Interviewer: The target is a lipid/polyisoprenoid-binding YceI-like domain-containing protein from Pontibacter: MKQKLHPIYLLLLSLLILQNNQAEAQINRTPYTGSNRVLVALEGTESRYEFMSDQMLVRYNRENQQLECILPVSTLVPLHDTIPANMANEVLFEAKYPQLFISMAAPVQEINAGNLSPETMRRTTSIRLQGITNQAVLPVSFITESRSLYFSTSFDLMLDNFQASLPVAYLPLLTGRIFITIDRARLVDLEPR

The starting design is a 63-residue minibinder: MTEFERAVAVFRKHVGAEFAARFESLSPQEAYELLKDEDLSEEEDRILGRALRRLMRERRAAA

This is the structural model for those sequences.
Amino acid sequence: MKQKLHPIYLLLLSLLILQNNQAEAQINRTPYTGSNRVLVALEGTESRYEFMSDQMLVRYNRENQQLECILPVSTLVPLHDTIPANMANEVLFEAKYPQLFISMAAPVQEINAGNLSPETMRRTTSIRLQGITNQAVLPVSFITESRSLYFSTSFDLMLDNFQASLPVAYLPLLTGRIFITIDRARLVDLEPR
Amino acid sequence: MTEFERAVAVFRKHVGAEFAARFESLSPQEAYELLKDEDLSEEEDRILGRALRRLMRERRAAA
């Protein structure tokens, strides 16, 4: 007796959607945390242009043992009213490159067991900006609090090192140095409590 | 079809052949003043901005 085709397709579709989400969380990577704050400052020739986002996504990828961060560029808002609202989008070419990616090496035993040093440790980090990926060794600290894992890092990058672009309008205004500060971004726990 | 040749072509399109010879010597302010009233596409802006910054970096490294 053949099973009914319609109920099987609905079941398979539902299972496929659920399996994709659950498999990624259970086997290869954690769910993203949201609401992670990042400060981005564009160094100017005469001032500093500061922006903040609270929408950075963070997860752990077990397959390659990377702590993965995704910053939607469009979520950057200026910290001062004198800064043009669209400046970060223009400078980072958001329309073509809507996301900045940061991926930090973190062995799985350090993420699961809380064996991370309380001191800042230097970690190999890949940064993708304007579609171009560079590696740097960056200071990262991890803190376990209330059974949650948090991390913080602060660093600068030079657009020249990415062979990245600045818009012509910003050539006299900006130096091409960008400061990024992540404070207490949250990683979903890999183990059941 | 080099990245530099593409940038010179975009510059010539917007400011004309007379100014195209100045491309390699432009300061940031000069580039802004020549192009501020031009309707650059995002891709054109990216091509010009990257090439001009590369030239400025190379001039500083040579000094």

How does it sit?

Designer: Every structure and every effect on binding described here comes from computation, not experiment. The binder's third and fourth helices lie against the target. Binder Pro28, Gln29, Tyr32, Leu35 and Leu52 cover a nonpolar patch of target Val168, Ala169, Leu171 and Pro172. Binder Asp45, Arg50 and Arg53 hydrogen-bond to the target's backbone, while salt bridges join binder Glu43 to target Lys96 and binder Arg53 to target Asp160.

Interviewer: What does Asp45Glu do in the binder's fourth helix?

Designer: It is predicted to weaken binding greatly. The aspartate rests against target Pro167 and hydrogen-bonds to the backbone of Val168, whereas the glutamate variant cannot be placed reliably. The charge is unchanged, so the extra carbon probably spoils a close fit.

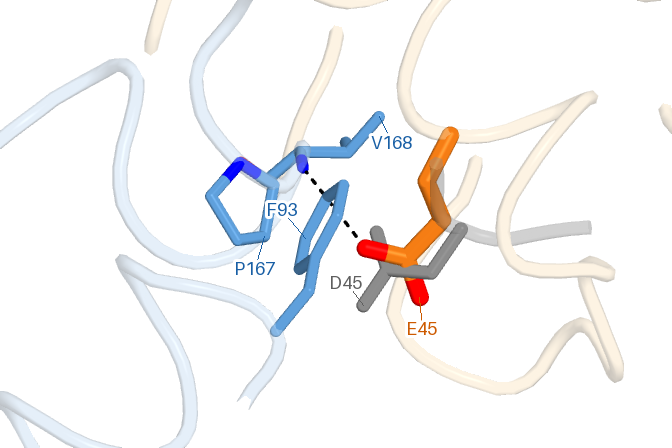
Asp45Glu beside target Phe93, Pro167 and Val168, with the old side chain gray, the new one orange and target residues blue. Dashes in these pictures mark polar contacts in a single prediction; the text follows the consensus of the predictions, so the two can differ.

Interviewer: And Ala17Pro/Arg46Met?

Designer: This pair is predicted to strengthen binding and becomes the running best. Methionine keeps arginine's contacts with target Phe93 and Ser165, adds Tyr97, and removes a positive charge near target Lys96. Binder Arg50 also gains a backbone hydrogen bond to target Ser165. A nonpolar chain plausibly suits these aromatic neighbours, though Pro17, in the binder's second helix without lasting target contact, may contribute.

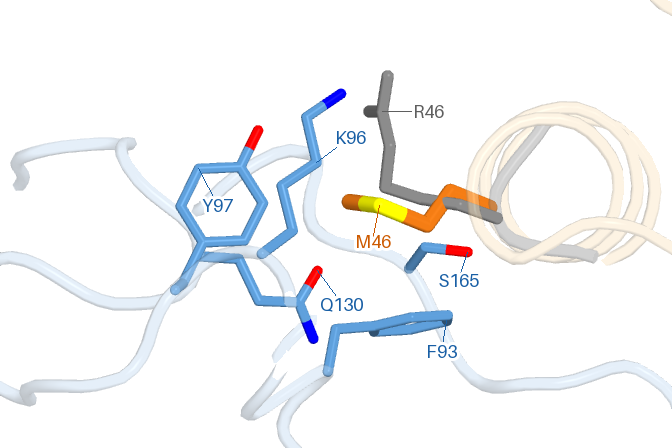
Arg46Met among target Phe93, Lys96, Tyr97, Gln130 and Ser165.

Interviewer: How does Leu48Val/Leu52Phe/Met56Arg fare?

Designer: Binding is predicted to weaken sharply. The original leucines lie against target Val168 and Leu171 respectively, and the methionine grazes Leu171. The variant has no dependable bound arrangement. Reshaping this nonpolar face while adding charge may disrupt it, but no single edit can be blamed.

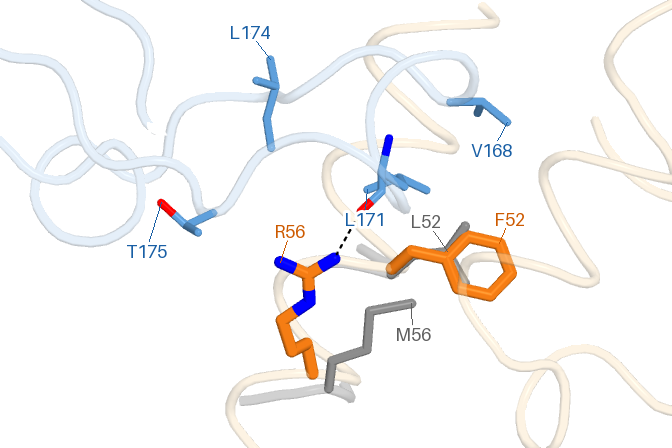
Met56Arg and Leu52Phe near target Val168, Leu171, Leu174 and Thr175.

Interviewer: What about Pro28Gly, in the third helix?

Designer: Predicted binding is essentially unchanged, so proline stays. Glycine only brushes target Leu171 and Pro172, which proline sat against, but binder Gln29 picks up contact with target Pro172, perhaps compensating.

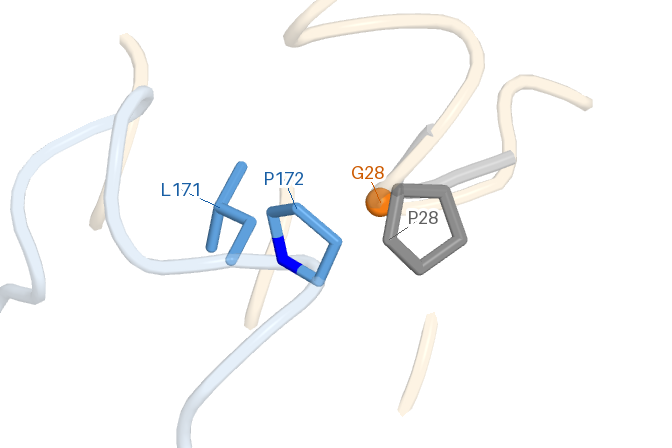
Pro28Gly beside target Leu171 and Pro172.

Interviewer: What comes of Ala31Val/Glu42Leu/Arg50Ser?

Designer: That variant is predicted to weaken binding. Leucine keeps glutamate's contact with target Phe93 but loses its hydrogen bond to the Lys96 backbone. Serine gives up arginine's hydrogen bonds to target Gln163 and Ser165, and binder position 31 remains marginal. The lost bonds may outweigh a new salt bridge from binder Arg60 to target Asp160.

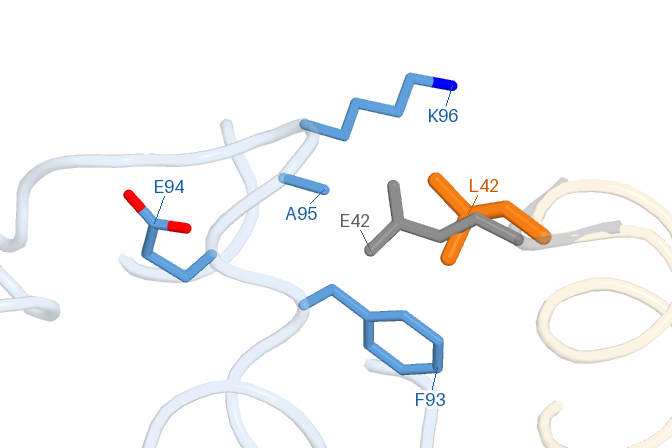
Glu42Leu near target Phe93, Glu94, Ala95 and Lys96.

Interviewer: And Glu43Asp?

Designer: It is predicted to leave binding about the same and is not kept. Either acid forms the salt bridge with target Lys96, whose flexible side chain probably accommodates both lengths.

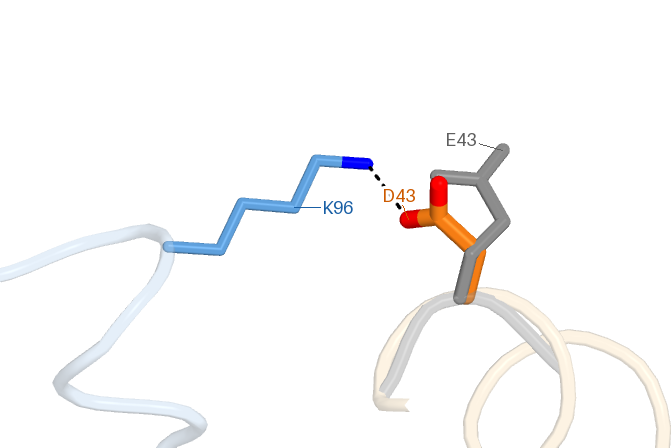
Glu43Asp beside target Lys96.

Interviewer: What happens with Gly49Gln/Arg50Trp/Arg57Tyr?

Designer: Together they are predicted to weaken binding severely. The glycine sits just against target Ser165, Leu166, Val168 and Leu171, while the arginines supply hydrogen bonds and a salt bridge to target Asp160. No convincing complex emerges afterward, possibly through both crowding and lost polar pairing.

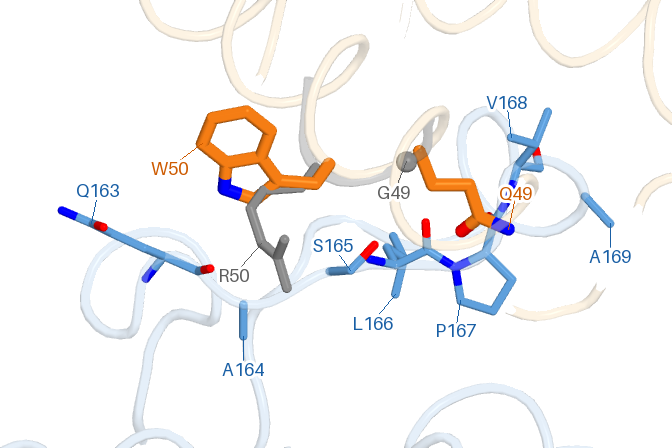
Arg50Trp and Gly49Gln laid onto the earlier design's pose, along target Gln163 through Ala169.

Interviewer: And Gly49Thr alone?

Designer: This too is predicted to weaken binding greatly. Threonine makes more contact than glycine, hydrogen-bonding to target Ser165 and the Leu166 backbone and pressing against Leu166 through Val168 and Leu171. However, binder Arg50, Leu52 and Arg53 lose their packing against target Ser165, Leu171 and Leu166, respectively. Glycine's lack of a side chain seems to let its neighbours settle close.

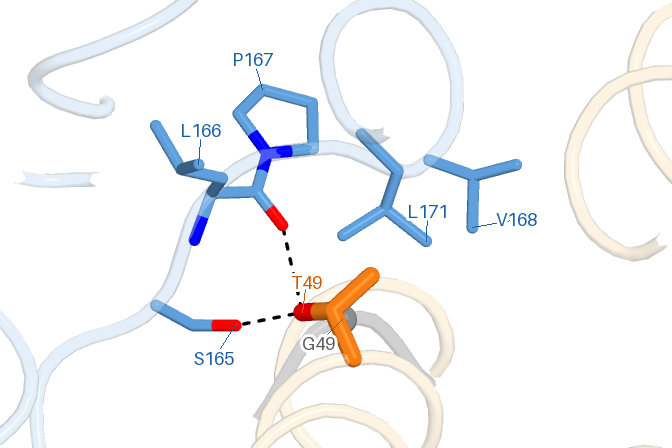
Gly49Thr among target Ser165, Leu166, Pro167, Val168 and Leu171.

Interviewer: How about Arg57His?

Designer: Histidine is predicted to weaken binding. It still meets target Asp160, but the salt bridge disappears. Being shorter and mostly neutral, it is probably a poorer partner for that acid.

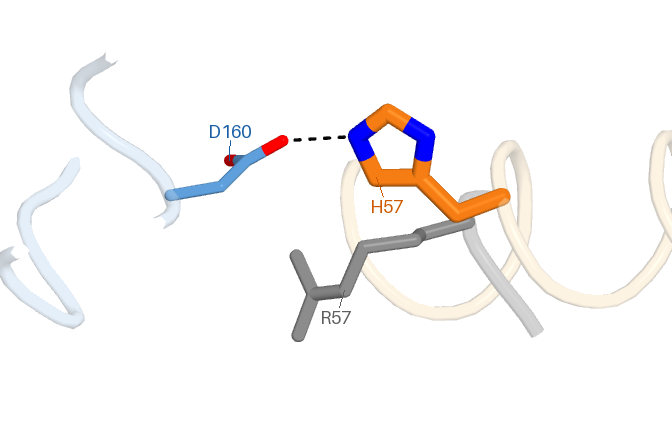
Arg57His beside target Asp160.

Interviewer: Where does Phe4Leu/Arg12Glu/Glu42Asp lead?

Designer: Binding is predicted to strengthen, and all three edits join the running best. The first two lie in the first helix, with no persistent target contact before or after. Aspartate stays against target Phe93 but loses glutamate's hydrogen bond to the Lys96 backbone. These contacts do not explain the gain.

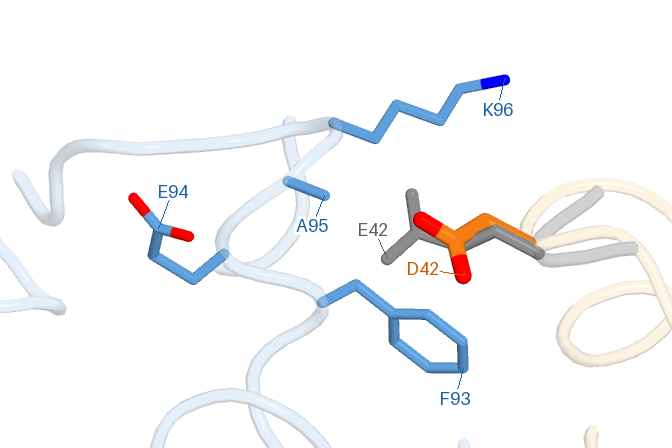
Glu42Asp near target Phe93, Glu94, Ala95 and Lys96.

Interviewer: What does Leu40Glu/Met56Leu do?

Designer: It is predicted to weaken binding substantially, leaving no trustworthy placement. Binder Leu40, in a loop, only skims target Val168, and binder Met56 has no consistent contact in the running best. A charge near that nonpolar patch, or disturbed packing within the binder, might be responsible.

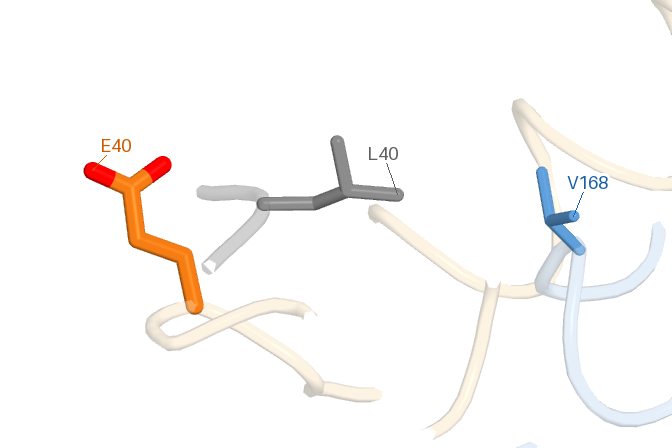
Leu40Glu laid onto the earlier design's pose, near target Val168.

Interviewer: And Val15Phe/Asp45Phe/Met56Tyr?

Designer: These edits are predicted to weaken binding by a wide margin. Binder Phe45 touches target Val168 but cannot make aspartate's hydrogen bond to its backbone. The binder shifts: its Tyr56 reaches target Pro172, its Asp42 leaves target Phe93, and its Tyr32 trades target Pro172 for Tyr170 and Leu173. Binder position 15 has no regular contact either way. Losing the aspartate may release the helix from its position.

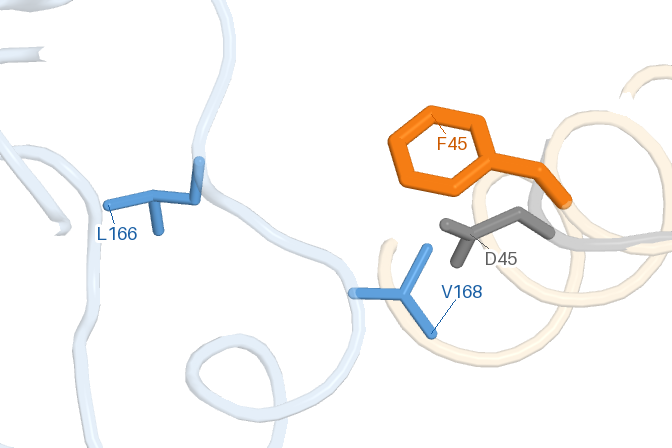
Asp45Phe near target Leu166 and Val168, with the old binder laid onto the new pose.

Interviewer: What about Asp45Ile/Arg53Ser?

Designer: Predicted binding weakens drastically, and the binder's placement becomes uncertain. Isoleucine cannot replace the hydrogen bond to target Val168. Serine is uncharged and probably too short to replace arginine, which pairs with target Asp160, lies against Leu171 and hydrogen-bonds to the Thr175 backbone.

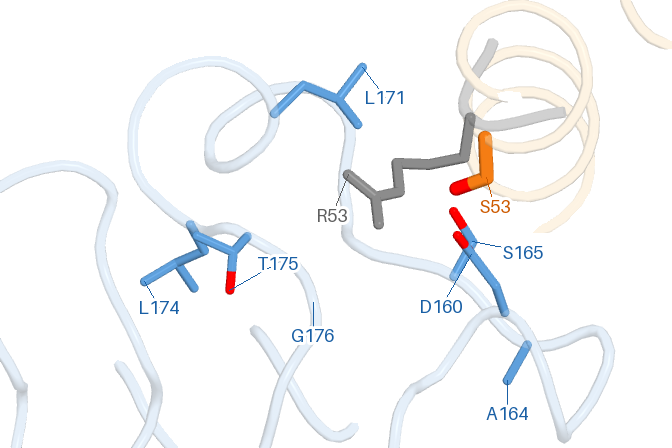
Arg53Ser laid onto the earlier design's pose, near target Asp160, Leu171 and Thr175.

Interviewer: How does Asp42Phe/Asp45Tyr/Arg53Ser compare with the running best?

Designer: It is predicted to weaken binding heavily. The same polar side chains are removed at binder positions 45 and 53, and a bulky ring replaces the aspartate beside target Phe93. No reliable complex results, so the added aromatics apparently cannot compensate.

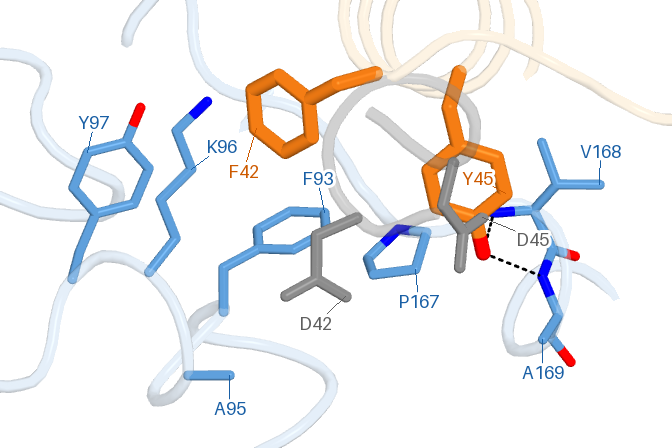
Asp45Tyr and Asp42Phe near target Phe93, Lys96, Pro167 and Val168.

Interviewer: And Ile47Leu?

Designer: The edit is predicted to strengthen binding and is carried forward. Neither side chain keeps contact with the target, and binder Leu48 loses its packing against target Val168, so the contacts offer no explanation. Leucine generally favors helices more than isoleucine does, which might steady the fourth helix.

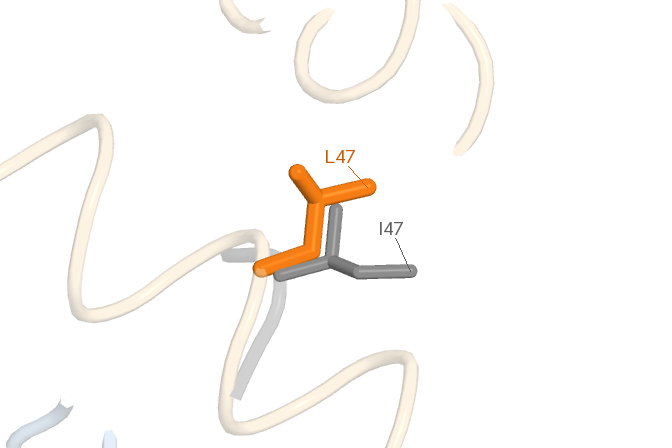
Ile47Leu, with no target residue close enough to be drawn.

Interviewer: What happens with Gln29Val/Leu40Phe/Met56Ile?

Designer: The combination is predicted to weaken binding. Valine preserves the contact with target Pro172, but binder positions 40 and 56 lose their light touches on target Val168 and Leu171. Binder Leu48 regains target Val168, while binder Arg50 stops packing against target Ser165. None of these changes stands out as the cause.

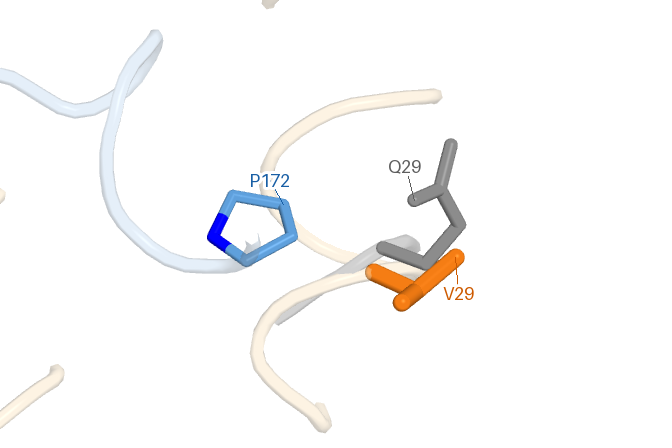
Gln29Val beside target Pro172.

Interviewer: Which design is best overall?

Designer: The one carrying Phe4Leu/Arg12Glu/Ala17Pro/Glu42Asp/Arg46Met/Ile47Leu, which has a confidently modelled interface and is predicted to bind far more strongly than the start: MTELERAVAVFEKHVGPEFAARFESLSPQEAYELLKDEDLSDEEDMLLGRALRRLMRERRAAA

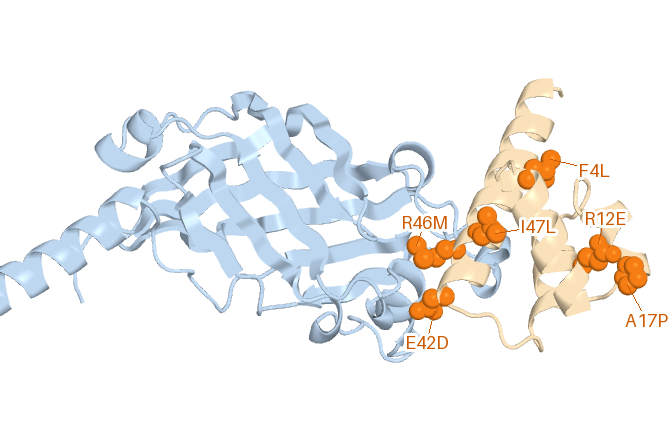
The final complex, with the target pale blue, the binder pale orange and side chains that differ from the start as orange spheres.

Interviewer: So what does this target want from a binder?

Designer: The predictions favor a helix fitted closely along target Ser165 through Val168. Single edits give the clearest preferences on the binder: a short aspartate at 45 for the target's Val168 backbone, glycine at 49 for close approach, and arginine at 57 for target Asp160.

Combined edits suggest, less firmly, a nonpolar methionine at 46 beside target Phe93 and Tyr97, long hydrogen-bonding arginines at 50 and 53, and leucine at 52 against target Leu171. Binder Tyr32 and Leu35 cover more of the nonpolar patch, though no variant changes them. Binder position 43 accepts either acid opposite target Lys96, and 28 tolerates glycine.

The predictions argue against lengthening Asp45, enlarging Gly49 or giving up the salt bridges to target Asp160. They also advise caution at binder Leu40 and Met56, since every combination altering either fares worse. Added contact is not favored when it costs the fit of neighbouring residues.